# Fitting a minibinder to a DsrE family protein

A protein surface that mixes charged groups with exposed hydrocarbon sets a binder an awkward problem. Covering greasy side chains usually pays, but stripping water from a charge is costly unless a polar partner takes its place. The site here, on a DsrE family protein from Pseudomonadota, presented such a mixture across its helices and loops.

Target sequence: MIRTIAVLAALGLTGAAHAGPDDFSYGPVFDSYGRVADIPDAEALPADTVLRVAFDIAEGADPGEVSRRIDSAARFINMHARAGLEPMNVEVAIVLHGRAAWDVTKADWYAAHQDGAENANAELVAQLIDLGGVRFFVCGQTAAYYDITGDDLLPGVQMSLSAMTAHALLQQDGYTLNPF

The starting minibinder, 94 residues long: GFREKLQELAAQLAEALPPRFDDPALPSMVSYALIALIRAVASGSARSLPEAVDRRQERNPGTKDPRVAGGIRDVIEANPEQQRVFDELVEEAR

Predicted complex (target, then binder):
Amino acid sequence: MIRTIAVLAALGLTGAAHAGPDDFSYGPVFDSYGRVADIPDAEALPADTVLRVAFDIAEGADPGEVSRRIDSAARFINMHARAGLEPMNVEVAIVLHGRAAWDVTKADWYAAHQDGAENANAELVAQLIDLGGVRFFVCGQTAAYYDITGDDLLPGVQMSLSAMTAHALLQQDGYTLNPF
Amino acid sequence: GFREKLQELAAQLAEALPPRFDDPALPSMVSYALIALIRAVASGSARSLPEAVDRRQERNPGTKDPRVAGGIRDVIEANPEQQRVFDELVEEAR
């Protein structure tokens, strides 16, 4: 995490300055995920701003750990909720390929491939879908490579023909690419 | 339209929630929880507002969002006009 911020300068230095990771907090949408900082020097977003973004995630988390890349979607939603954007104006999709696909598998598949570890991402994914309306797509080519079937995916995660297919359809539907 | 009704209901709910929810981000928390509850009922994932709330509380009982969802249910159930608006929003989301 590299959001060690010009916040040092932005805090006005009138006393003990806030700096670094301690200025990050959860909420308002996700209170166990998506830590973000308030950025007082950032330009205000017009209240009618619409953000439709697709996150491209190829890198898997270490076994049993929360993916910081999937967590970034929670950060995105939390930060824009704080900025005052309406929920219908903040639309996130996540396209997973490569080893990132492992992070959205059910407990049995995950444990079999991650030395018995529990998938710490299962709760995060459920919250992103349920609270954030996030759309999850797994590259079907990746899934075929790792013998992941649709039944192996966490509830609400969709199987796409490919990551390229998912991205093309999302872009045609107005999502911009966030290349994580 | 849908957006205006959603915004108005969300504002009413945020104002009506008990003081224990005193948080500068409460309006955003309510807006996000409300649309998620509407979507859950509209999609058939839950049969009703109480069921949608029960499912969210079961997932993460110690966090703010399930408690906000419970507060939304309680306020709406006490107010027939808000219940009608919620039902209209569900139908429009279908």

All structures and binding outcomes described here were computed rather than measured. Each candidate carried one or two replacements and was compared with the parent, meaning the best design up to that point.

## Arg39Ser/Thr63Tyr

The prediction for Arg39Ser/Thr63Tyr: probably a worse binder. In the parent, Arg39 grazed the target's Gly133, and the loop residue Thr63 rested against the target's Asp31. The candidate could not be placed reliably on the target, leaving no new contacts to interpret and no way to divide the blame.

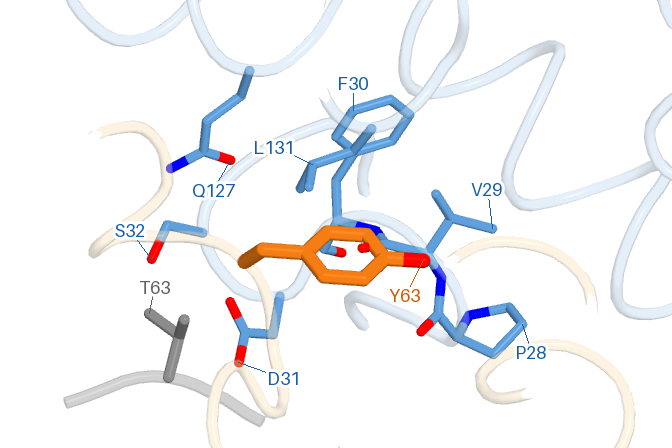
Thr63Tyr laid onto the parent's pose near the target's Asp31 and Ser32, with the old side chain gray, the new one orange and target residues blue. Only one of the repeated predictions is pictured each time, with dashes for its possible hydrogen bonds; the discussion ignores those that don't recur across predictions.

## Arg59Glu

The model suggested that Arg59Glu hindered recognition of the target. Arg59, on the binder's third helix, had formed a salt bridge with the target's Asp130. No dependable pose emerged for the candidate, but swapping a positive charge for a negative one plausibly turned attraction into repulsion.

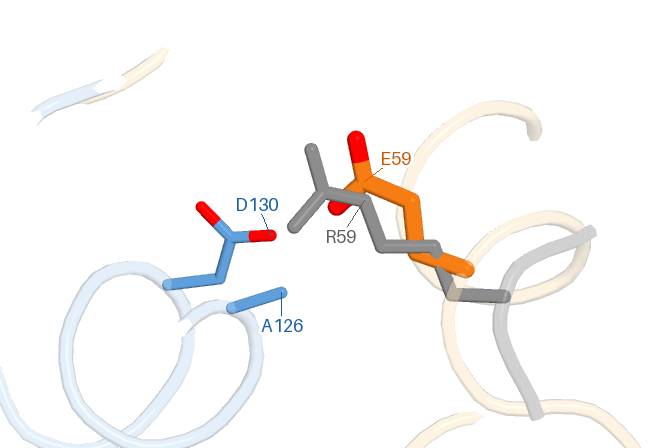
Arg59Glu laid onto the parent's pose, beside the target's Ala126 and Asp130.

## Asn60His

In terms of predicted binding, Asn60His made the binder far superior to the parent. Asn60, in a binder loop, had only brushed the target's Ser32 and Gln127. Histidine hydrogen-bonded to the target's Glu123 and Asp130 while lying against Ala126, Gln127 and Asp130. Its ring offers both a flat face and polar nitrogens, which probably suited this acidic patch. The candidate became the parent.

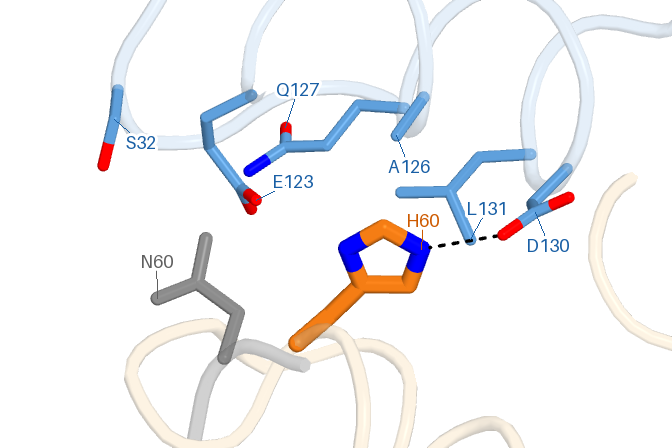
Asn60His among the target's Glu123, Ala126, Gln127 and Asp130.

## Lys64Arg

Lys64Arg left modelled binding neither tighter nor looser. Both residues, on the binder's fourth helix, touched the target's Asp31 and made a backbone hydrogen bond to it. Arginine added a salt bridge to that aspartate, while the binder's Thr63 lost contact with it. Salt bridges that compete with water often gain little, which may have applied here. Lysine stayed.

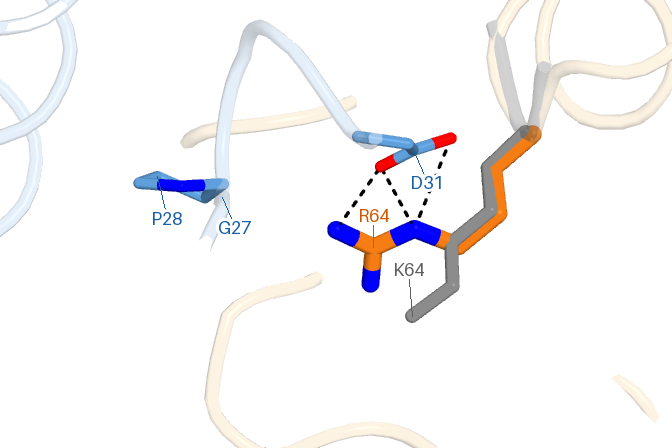
Lys64Arg beside the target's Pro28 and Asp31.

## Thr63Tyr

For Thr63Tyr alone, the interface was predicted to bind far worse. Tyrosine gave up threonine's contact with the target's Asp31 and only skimmed Glu123 and Gln127, while the binder's His60 lost its hydrogen bond to that glutamate. Since Lys64Arg had shed the same threonine contact harmlessly, the likelier trouble was a bulky ring disturbing the binder's loop.

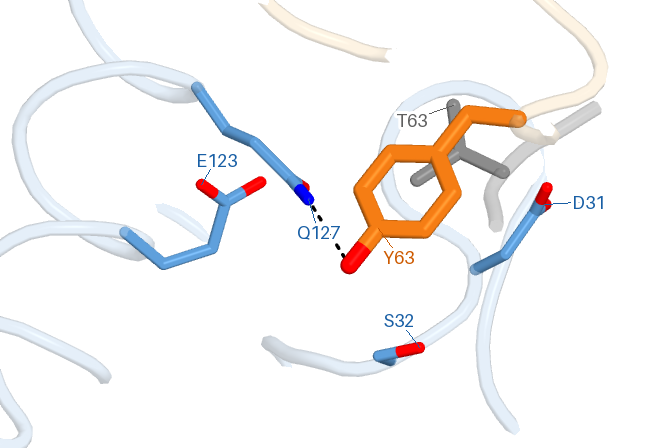
Thr63Tyr with the target's Asp31, Ser32, Glu123 and Gln127.

## Met29Tyr

The computed verdict on Met29Tyr: probably a much worse binder. Methionine and tyrosine both reached from the binder's second helix to the target's Pro28, so the contacts did not explain the drop.

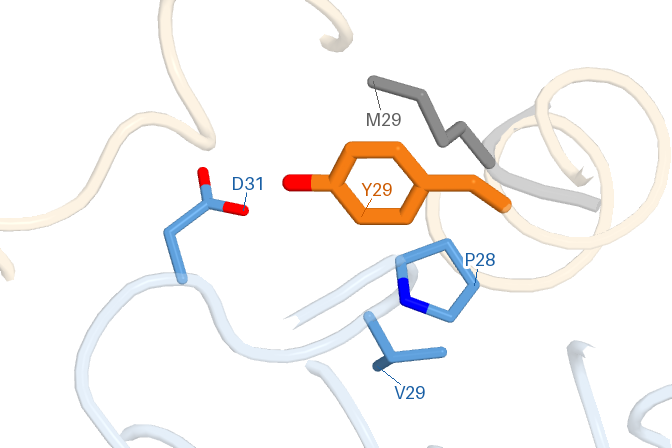
Met29Tyr near the target's Pro28, Val29 and Asp31.

## Ala25Arg/Arg59Gly

According to the model, Ala25Arg/Arg59Gly severely hindered recognition. The parent's Ala25 sat against the target's Pro28, and its Arg59 paired with the target's Asp130. The candidate's placement was uncertain. Losing the salt bridge would fit the Arg59Glu result, although crowding by the new arginine or a helix loosened by glycine could also have contributed.

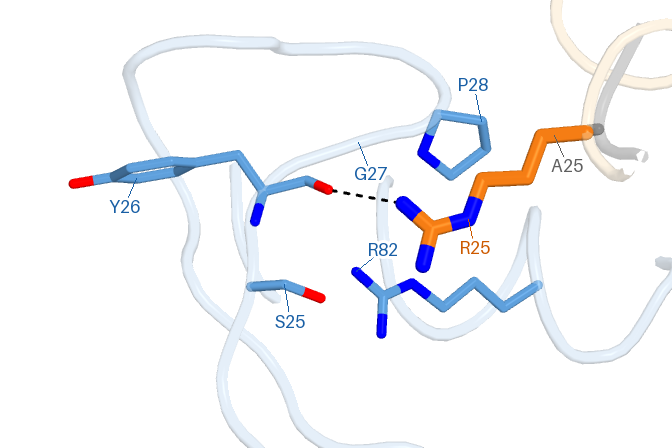
Ala25Arg near the target's Tyr26, Pro28 and Arg82.

## Arg3Lys/Arg56Gly

Arg3Lys/Arg56Gly made the binder far inferior to the parent in expected binding. On the first helix, lysine preserved arginine's packing against the target's Met88 and its hydrogen bond to Asn89. On the third, glycine gave up the contact with the target's Leu131, and the binder's Thr63 also left the target's Asp31. Glycine, which tends to destabilize helices, was the stronger suspect, but was never tested alone.

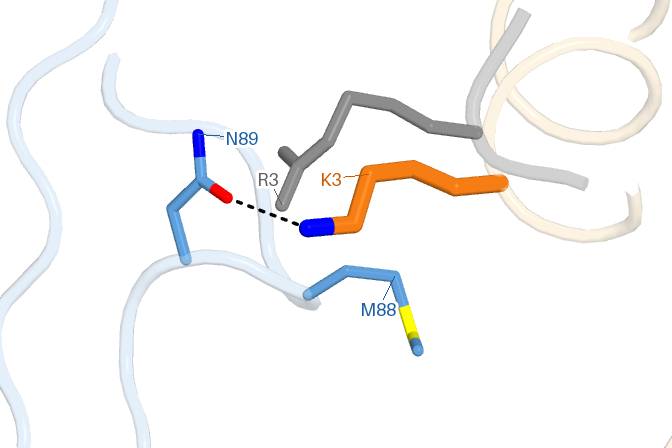
Arg3Lys beside the target's Met88 and Asn89.

## Phe2Met/His60Phe

Phe2Met/His60Phe likely gave a looser binder than the parent, as modelled. Methionine did not maintain Phe2's contact with the target's Met88. The binder's new Phe60 lay broadly across the target's Glu123, Ala126, Gln127, Asp130 and Leu131, but lacked histidine's hydrogen bonds. The binder's Tyr32 and Thr63 also lost touch with the target's Ala81 and Asp31, respectively. Either replacement could have been responsible.

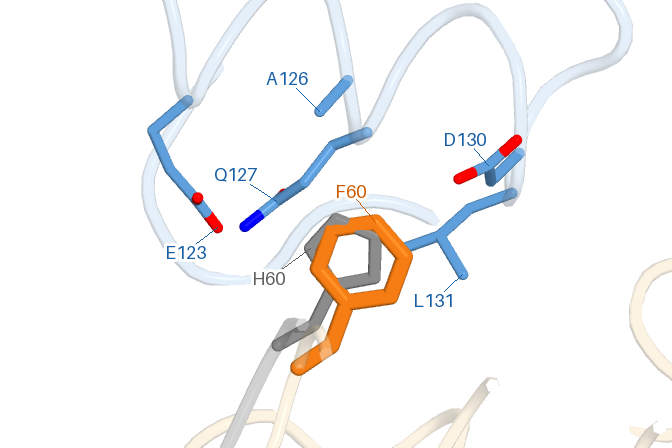
His60Phe among the target's Glu123, Ala126, Gln127, Asp130 and Leu131.

## His60Leu

With His60Leu, the computed interface bound far worse. Leucine kept only the contact with the target's Gln127 and could not hydrogen-bond to Glu123 or Asp130. Alongside the asparagine and phenylalanine results, this suggested that the position rewarded a ring and polar atoms together.

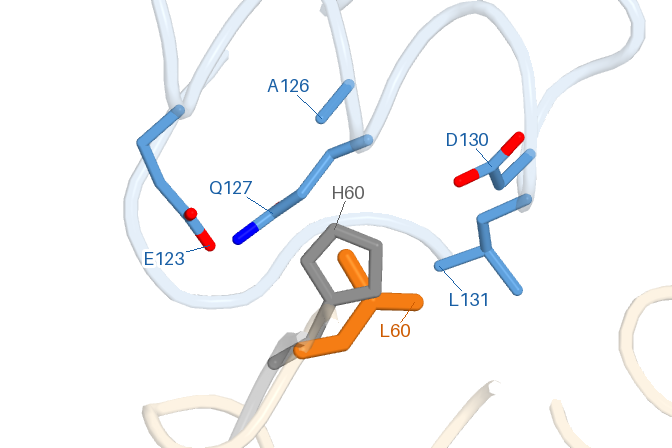
His60Leu facing the target's Glu123, Gln127 and Asp130.

## Arg56Asn

The prediction for Arg56Asn: probably a neutral change. Asparagine scarcely reached the target's Leu131, where arginine had rested, and the binder's Thr63 left the target's Asp31. In possible compensation, the binder's Arg55 gained a salt bridge to the target's Asp130, and its His60 met that leucine. Arginine thus seemed dispensable at position 56, though the parent was kept.

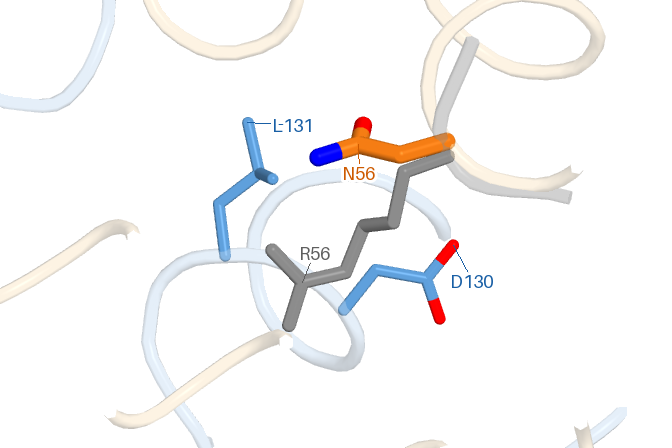
Arg56Asn beside the target's Asp130 and Leu131.

## Met29Leu

The model indicated that Met29Leu impaired recognition. Leucine made only glancing contact with the target's Pro28, and the binder's Arg56 and Thr63 came away from the target's Leu131 and Asp31. With tyrosine also disfavored, methionine's slender, flexible chain may have fitted where a branch or ring did not.

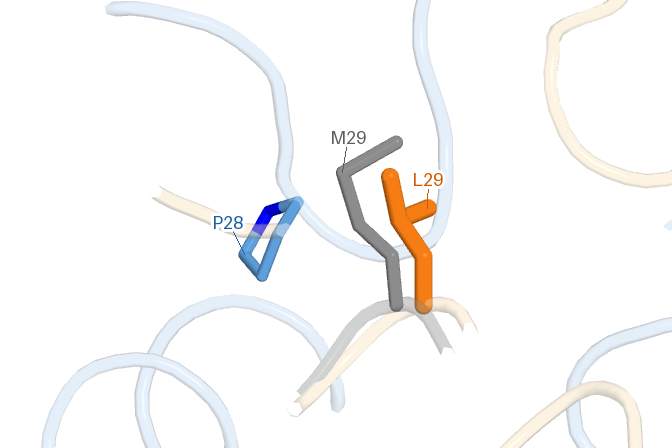
Met29Leu next to the target's Pro28.

## Ser31Asn

For binding the target, Ser31Asn was predicted to be inferior to the parent. Both side chains, on the binder's second helix, lay against the target's Pro87. The binder's Gln7 gained a hydrogen bond to the target's Glu86, its His60 reached the target's Leu131, and its Thr63 left the target's Asp31. These mixed shifts offered no clear explanation.

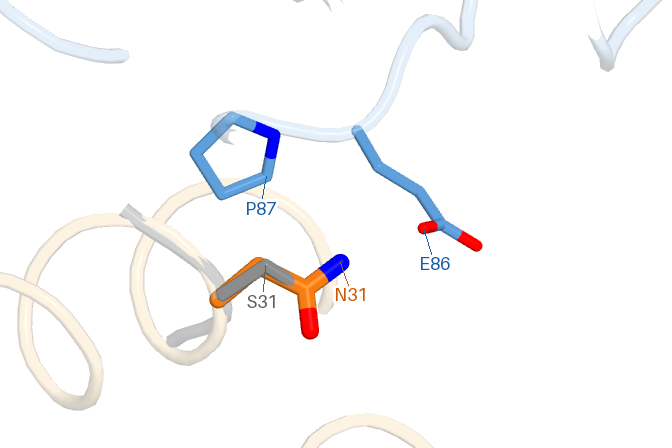
Ser31Asn beside the target's Glu86 and Pro87.

## Ser28Ile

Ser28Ile likely made a tighter binder, according to the prediction. On the second helix, serine had touched the target's Pro28 and hydrogen-bonded to the backbone of Ala81. Isoleucine traded that bond for packing across the target's Pro28, Ala81 and Glu86, so covering more surface with hydrocarbon apparently outweighed the loss. This candidate, which also carried His60, became the parent.

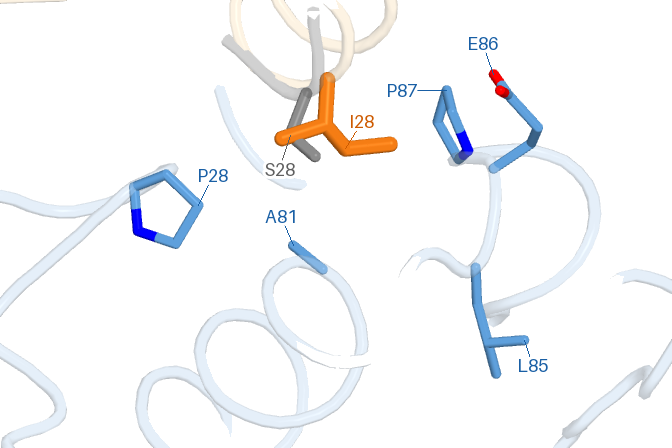
Ser28Ile among the target's Pro28, Ala81 and Glu86.

## Leu6Phe/Arg56Leu

For Leu6Phe/Arg56Leu, the modelled interface bound far better. On the first helix, phenylalanine covered the target's Pro87 as well as Met88, which leucine had already touched. Binder position 56 shifted from the target's Leu131 to Asp130, and the binder's Arg55 gained a salt bridge to that aspartate, although its Ile35 lost contact with the target's Met88. Aromatic rings sit well against proline, and leucine favors helices, so either replacement could have helped. Both were carried forward.

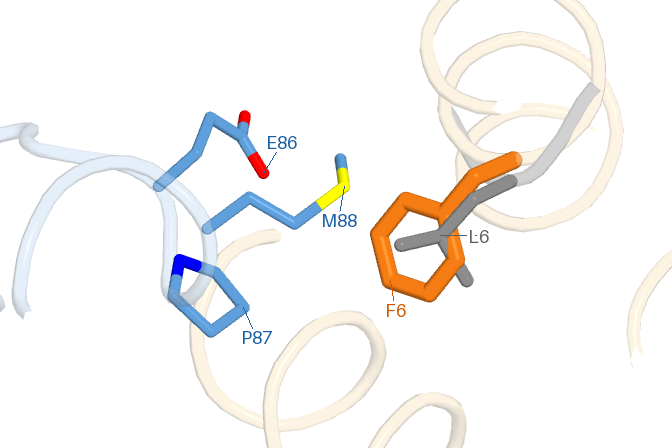
Leu6Phe near the target's Glu86, Pro87 and Met88.

## Ile35Met/Asp65Leu

The computed verdict on Ile35Met/Asp65Leu: probably a better binder. Methionine, on the second helix, kept isoleucine's contact with the target's Pro87 and extended to Met88. On the fourth helix, leucine replaced a charged side chain against the target's Leu131, plausibly a better chemical match. The binder's Ile28 and Tyr32 gained contact with the target's Glu86, and the tyrosine hydrogen-bonded to the backbone of the target's Leu85. Both replacements entered the parent, their separate contributions unknown.

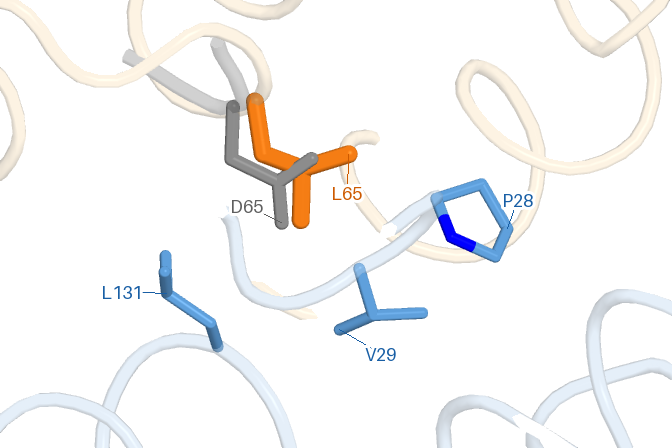
Asp65Leu with the target's Pro28, Val29 and Leu131.

## Phe6Val/Gln7Lys

The model suggested that Phe6Val/Gln7Lys did not appreciably affect recognition. On the first helix, valine held the target's Met88 but lost Pro87, while lysine touched the target's Glu86 without glutamine's hydrogen bond. Elsewhere, the binder's Ala25 met the target's Pro28, and the binder's Ser31 and His60 gained hydrogen bonds to the target's Glu86 and Glu123, respectively. Gains may have balanced losses, and the parent was retained.

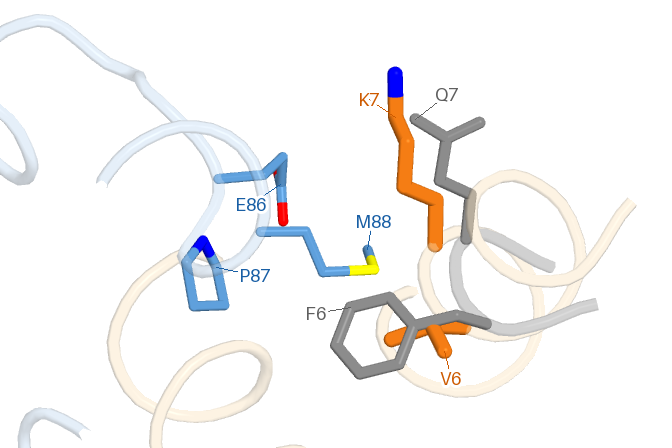
Phe6Val/Gln7Lys beside the target's Glu86, Pro87 and Met88.

## The resulting design and the target's preferences

The best design overall carried Leu6Phe/Ser28Ile/Ile35Met/Arg56Leu/Asn60His/Asp65Leu. It was predicted to bind far better than the start, with a confidently modelled interface.

Final sequence: GFREKFQELAAQLAEALPPRFDDPALPIMVSYALMALIRAVASGSARSLPEAVDRLQERHPGTKLPRVAGGIRDVIEANPEQQRVFDELVEEAR

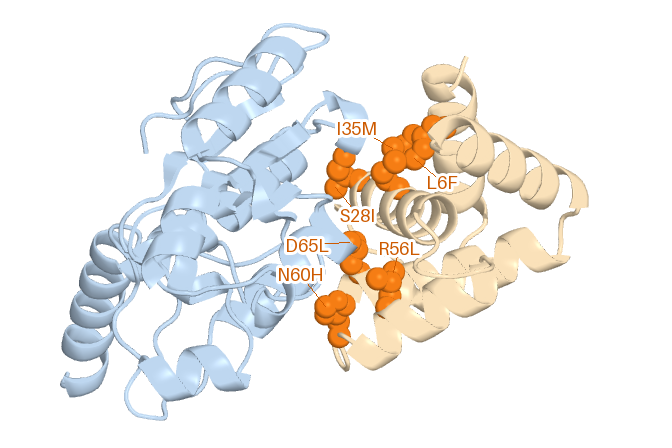
The whole final complex, with the target pale blue, the binder pale orange and side chains that differ from the start as orange spheres.

The predictions favored largely hydrophobic cover for the target's Pro28, Ala81, Pro87 and Met88, supplied by the binder's Phe2, Phe6, Ile28, Met29, Tyr32 and Met35. Single replacements supported isoleucine at binder position 28, methionine at 29 and a small serine at 31. The evidence for Phe6 and Met35 came only from pairs, as did that for Leu56 and Leu65, and valine served about as well at position 6 when accompanied by Lys7.

Around the target's Asp130, the predictions favored polar partners: histidine at binder position 60 for packing and hydrogen bonding, and arginine at 59 for a salt bridge, joined in the final design by Arg55. They disfavored an acid at binder position 59, a purely hydrophobic side chain at 60, tyrosine at 29 or 63, leucine at 29 and asparagine at 31. Glycine in the third helix also looked risky, though it appeared only in paired replacements.